The target is a PB1 domain-containing protein from Opisthorchiidae.

Target sequence: MPVVKIHLKLPEPKKPEVCRWTPNKPLNDLTIKDIHNRCEKMDDGTYDNYSIRWNDGTDMCLITNNDQLREAIRLQRAKIKDTEEEFSFYVEAHPPVKSAGGRPAARPR

Starting nanobody, numbered sequentially along the chain: QVQLQESGGGLVQAGGSLRLSCAASGTTLSSYKMGWYRQAPGKEREFVAAIGLFGSTLYADSVKGRFTISRDNAKNTVYLQMNSLKPEDTAVYYCAVIRRGFRSKDSEGYWGQGTQVTVSS

All structures and binding effects here come from computation, not from measurement.

We begin with Y32->Q in CDR1 and S107->N in CDR3, where neither original residue steadily touches the target. In silico, this variant's affinity improves over the starting design, and it becomes the parent sequence. The new side chains make no steady contact either. At target E40, a hydrogen bond from binder S56 gives way to one from the binder's L53 backbone, but the contacts do not clearly explain the gain.

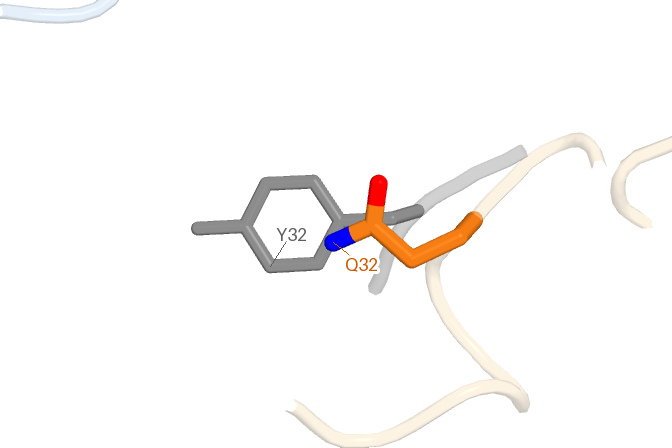
Y32->Q, with the old side chain gray and the new one orange; target residues, blue in close-ups, are too distant to appear. Dashes in these pictures mark polar contacts in a single prediction; some don't hold up in repeat predictions, and the text doesn't count them.

Next come L53->Y and T57->N in CDR2. L53 rests against target D48 and bonds to E40 through its backbone, while T57 grazes target K41. Benchmarked against the parent sequence, the variant ranks far lower for predicted binding. It has no reliable placement on the target. Tyrosine may be too bulky here, though either mutation could be responsible.

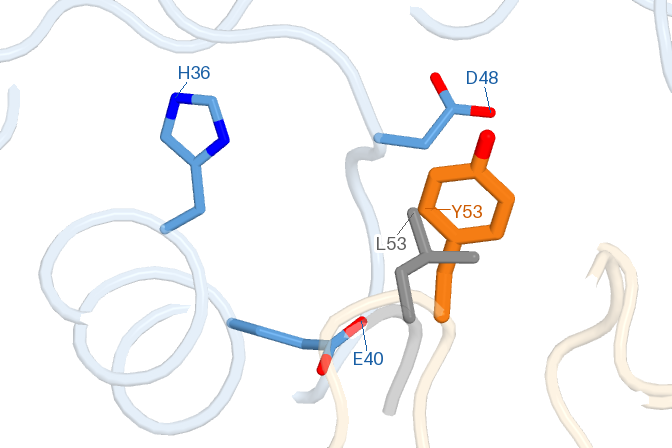
L53->Y beside target H36, E40 and D48.

Now take S56->N and G101->S. S56 lies against N37 on the target's helix, and G101 in CDR3 skims target loop residues D44, G45 and T46. Edited this way, the binder is predicted to bind much less strongly. No dependable complex emerges, perhaps because both sites have little spare room.

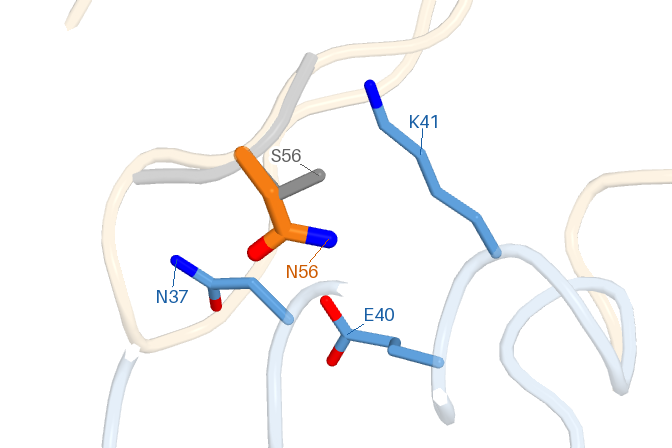
S56->N overlaid on the parent's pose, near target N37, E40 and K41.

S56->L changes the same neighbor of target N37, alongside G109->V at a CDR3 position without steady contact. The modelled binder appears to hold the target far less tightly, and its position is uncertain. Leucine could suit this polar helix surface poorly, or valine could restrict the loop's backbone.

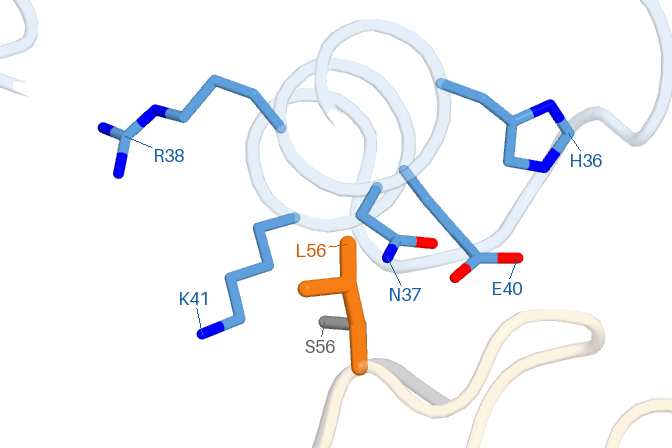
S56->L overlaid on the parent's pose, near target H36, N37, R38, E40 and K41.

S56->N returns with F102->L. While S56 meets target N37, F102 in CDR3 covers target E40, D44 and G45 and hydrogen-bonds to D44 through its backbone. Computed affinity falls steeply relative to the parent sequence, with no trustworthy binding arrangement. Leucine lacks a flat ring to lay over the glycine, but S56->N could account for the loss too.

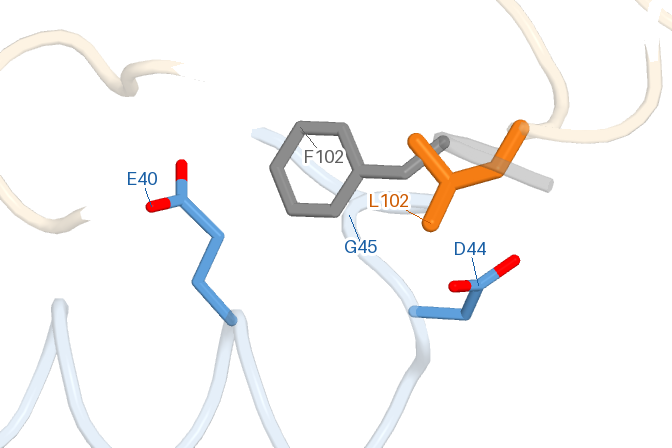
F102->L overlaid on the parent's pose, against target E40, D44 and G45.

G52->K in CDR2 and S104->K in CDR3 replace small residues that brush target E40 and D44, respectively. This variant ranks far below the parent sequence for predicted binding and finds no convincing fit. Lysines might seem natural partners for those acids, but a long side chain may have nowhere to go at position 52.

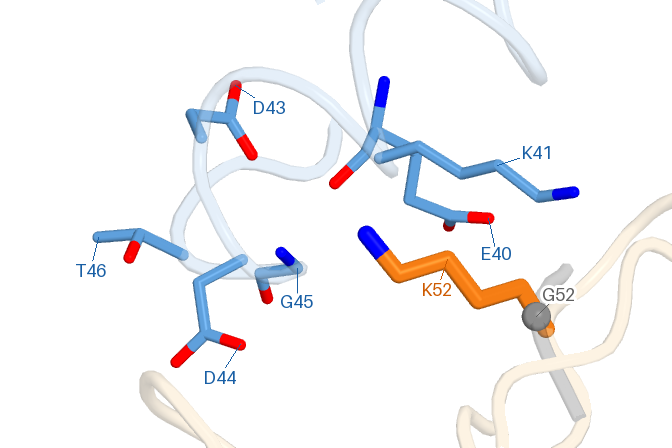
G52->K overlaid on the parent's pose, near target E40, K41 and D43 through T46.

I98->V and E108->F alter two CDR3 residues with no steady target contact. With them, the binder is expected to bind more strongly, and both join the parent sequence. V98 still makes no steady contact, while F108 lightly touches target P104. Binder F54 loses its backbone bond to target N37, and binder Y110 loses contact with target G102 and R103. Trading an acid for a ring near a proline may help, though the two mutations cannot be separated.

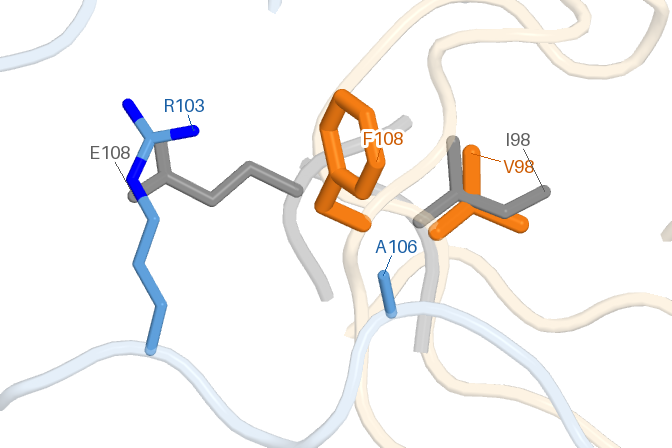
E108->F and I98->V with target R103 and A106.

Consider F102->G with Y110->E. F102 spans target E40, D44 and G45, and Y110 leans on target P104. The binder appears, in the prediction, to bind much less tightly, and no reliable complex forms. Glycine removes the whole side chain from a central contact, which is a likely cause.

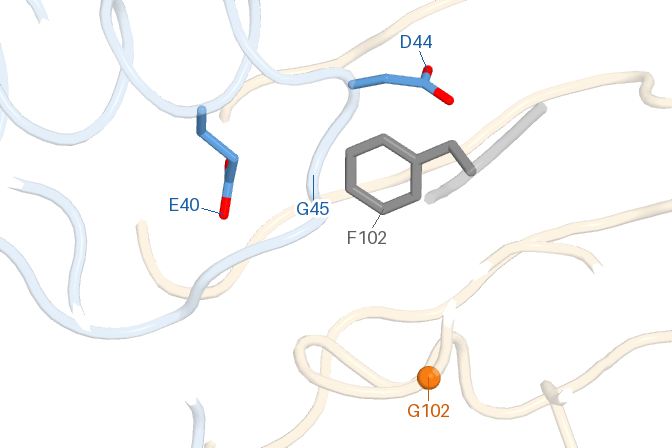
F102->G overlaid on the parent's pose, against target E40, D44 and G45.

F54->I and F102->E replace two rings, one in CDR2 against target K33 and H36, the other over target E40, D44 and G45. In silico, affinity declines sharply, and the binder's placement is unresolved. Glutamate would face two acids and probably be repelled, while isoleucine may cover the helix less well.

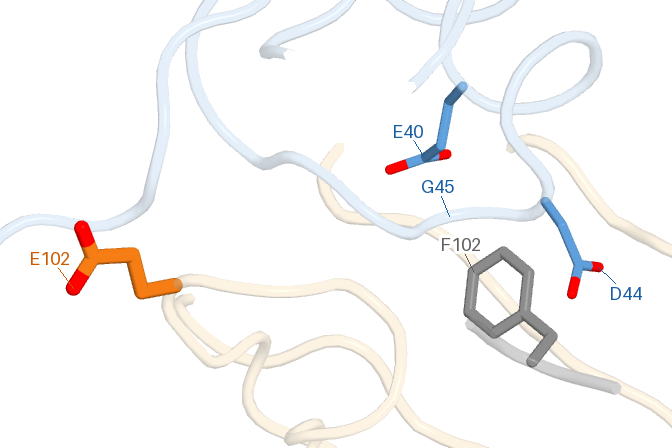
F102->E overlaid on the parent's pose, against target E40, D44 and G45.

G101->D and F102->W change adjacent residues, the glycine skimming target D44 through T46 and the phenylalanine reaching across to E40. Against the parent sequence, the variant ranks much lower for predicted binding, without a credible docking position. Extra bulk may crowd this turn, and aspartate brings negative charge toward an acidic patch.

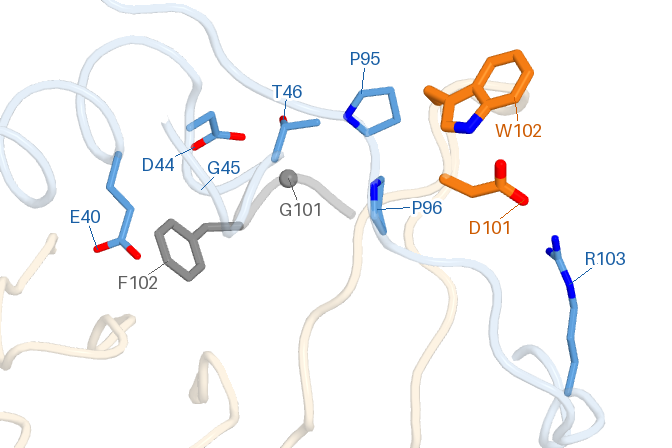
F102->W and G101->D overlaid on the parent's pose, with target E40, D44 through T46, P95, P96 and R103.

F54->Q alters the contact with target K33 and H36, and G101->Q the light touch on target D44 through T46. So edited, the binder is predicted to bind far more weakly, with no well-defined complex. Losing the ring may matter, as may adding any side chain at 101.

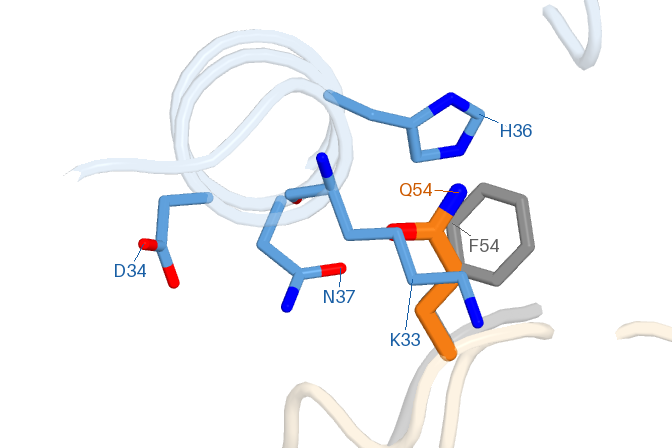
F54->Q overlaid on the parent's pose, near target K33, D34, H36 and N37.

Now we pair L53->F with S104->L. L53 contacts target E40 and D48, and S104 just reaches target D44. The modelled binder appears to bind less tightly. F53 keeps leucine's contacts, and L104 settles against target D44 and G45, bonding backbone to backbone with D44. But the binder shifts: its F54 leaves target K33 for N37 and E40, and its own K33 loses both contact with target G45 and a salt bridge to D48. Those losses may outweigh the additions.

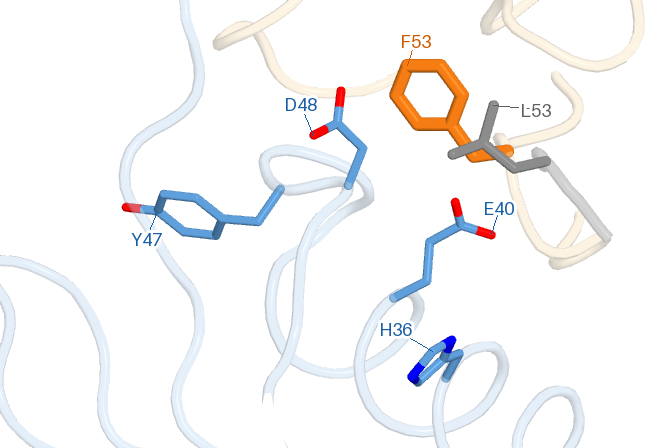
L53->F beside target H36, E40, Y47 and D48.

R99->T and Y110->N both lie in CDR3, where R99 grazes target T46 and Y110 rests on target P104. Computed affinity improves, making this the new parent sequence. T99 lies against target R103, while N110 has no steady contact. The binder repositions, so that its K33 meets target E40 and bonds to the Y47 backbone, and its T57 backbone bonds to target K41. Binder Y94 leaves target P108, and F102 loses one bond to D44. Removing a positive charge near target R103 may permit this seating, though neither mutation is tested alone.

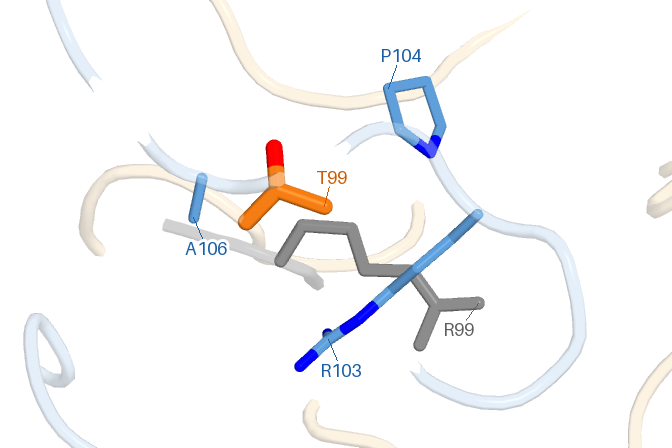
R99->T with target R103, P104 and A106.

G52->S and S104->A are small changes to residues that lightly touch target E40 and D44, respectively. The variant ranks far below the parent sequence for predicted binding and cannot be placed reliably. Since even leucine at 104 allowed a defined complex, the likelier explanation is that 52 needs glycine's size or backbone freedom.

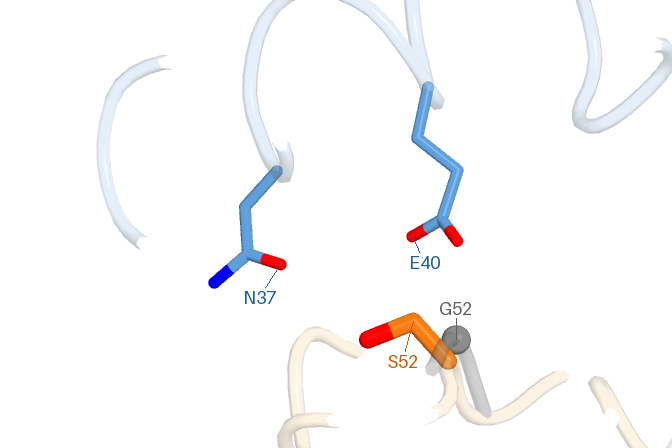
G52->S overlaid on the parent's pose, near target N37 and E40.

F102->R replaces the ring over target E40, D44 and G45, and S104->P the serine brushing D44. With these, the binder is expected to bind much less strongly. In a shifted complex, R102 only grazes target G45 and T46, and P104 of the binder sits against G45. Binder K33 loses target E40, G45 and Y47, bonding to the T46 backbone instead. Opposite charge apparently cannot replace the ring's fit, although proline may also distort the loop.

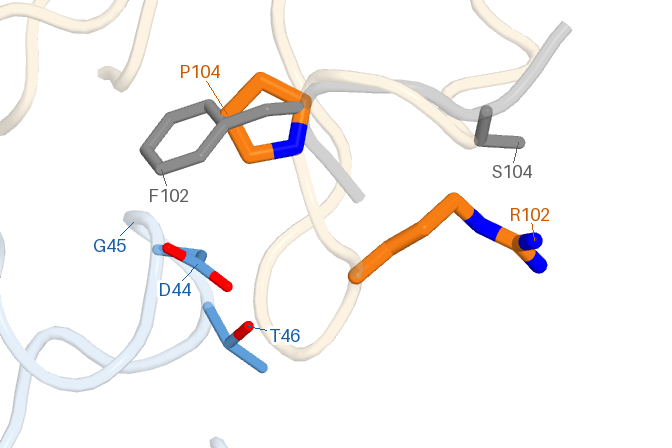
F102->R and S104->P near target D44, G45 and T46, with the old binder overlaid on the new pose.

Next are T99->I and R103->V. T99 touches the target's R103, whereas the binder's own R103 holds target D44 through packing, a backbone hydrogen bond and a salt bridge. The modelled binder appears to bind far less tightly, with no dependable orientation. Valine cannot form that salt bridge, a plausible cause, though isoleucine may contribute.

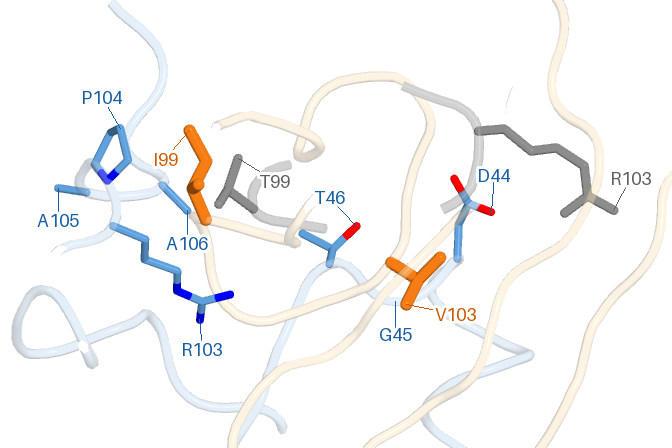
R103->V and T99->I overlaid on the parent's pose, with target D44 through T46 and R103 through A106.

G52->K and F54->I now appear together, changing the glycine beside target E40 and the ring against target K33 and H36. In silico, affinity drops far below the parent's, and the complex is ill-defined. Crowding at 52 and lost aromatic contact at 54 both remain possible reasons.

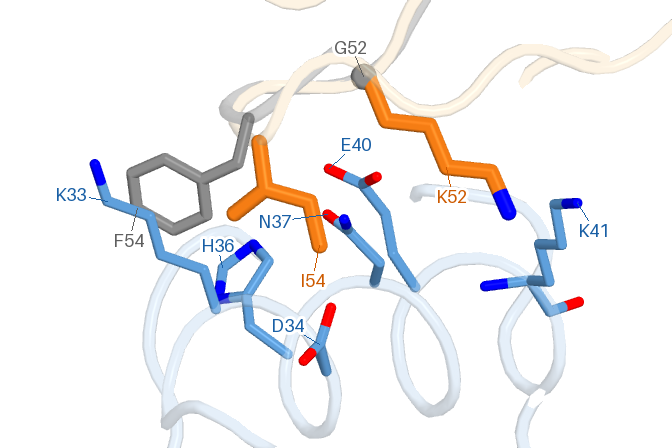
F54->I and G52->K overlaid on the parent's pose, near target K33, D34, H36, N37, E40 and K41.

F54->Y and F102->M revisit the rings on target K33 and H36 and on target E40, D44 and G45. Benchmarked against the parent sequence, the variant ranks far lower for predicted binding. Both new residues keep the old contacts, and Y54 adds a backbone bond to target N37. However, the binder shifts, separating its K33 from target E40 and its T57 from target K41. Touching the same residues may not mean fitting equally well, though the contacts only partly explain so large a drop.

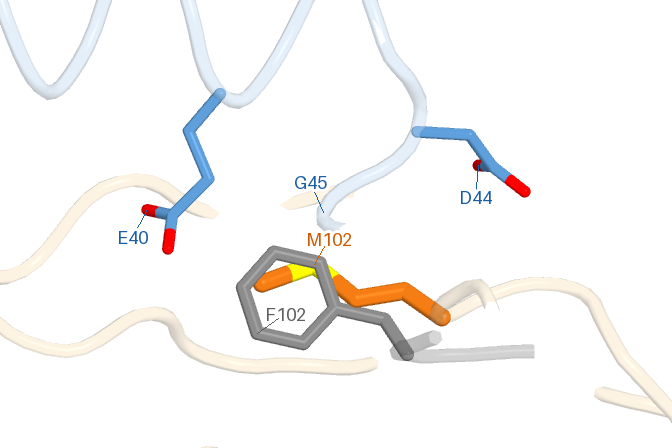
F102->M against target E40, D44 and G45.

The best design overall carries Y32->Q, I98->V, R99->T, S107->N, E108->F and Y110->N, and is predicted to bind far better than the start, with a confidently modelled interface.

Final sequence: QVQLQESGGGLVQAGGSLRLSCAASGTTLSSQKMGWYRQAPGKEREFVAAIGLFGSTLYADSVKGRFTISRDNAKNTVYLQMNSLKPEDTAVYYCAVVTRGFRSKDNFGNWGQGTQVTVSS

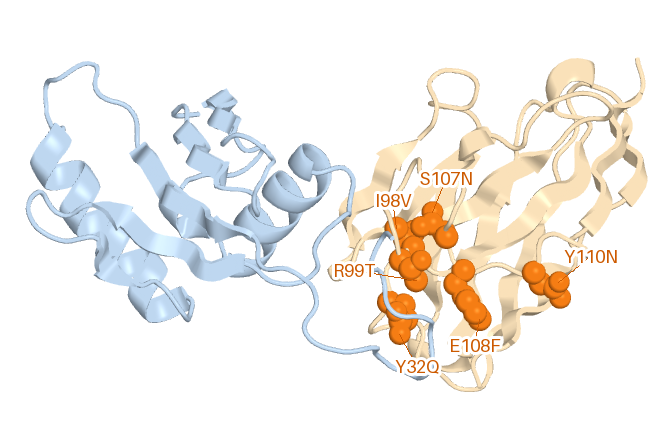
The final complex, target pale blue and binder pale orange, with side chains that differ from the start as orange spheres.

So what does this target want? The predictions favor holding its acidic patch with binder F102 over E40, D44 and G45, an arginine at binder 103 paired with D44, and a lysine at binder 33 paired with D48. Along the target's helix, they favor phenylalanine at 54 against K33 and H36, serine at 56 against N37, and backbone bonds from L53 to E40 and from T57 to K41.

The predicted gains come from the edges of that core. In the final model, the target's R103 meets polar Q32 and T99 and the V98 backbone, while its P104 supports the F108 ring.

The predictions argue against adding side chains at binder G52 or G101, enlarging L53 or S56, replacing S104, F54, F102 or R103, and bringing acids toward target E40 and D44. Because every variant carries two mutations, these preferences at individual positions remain inferences.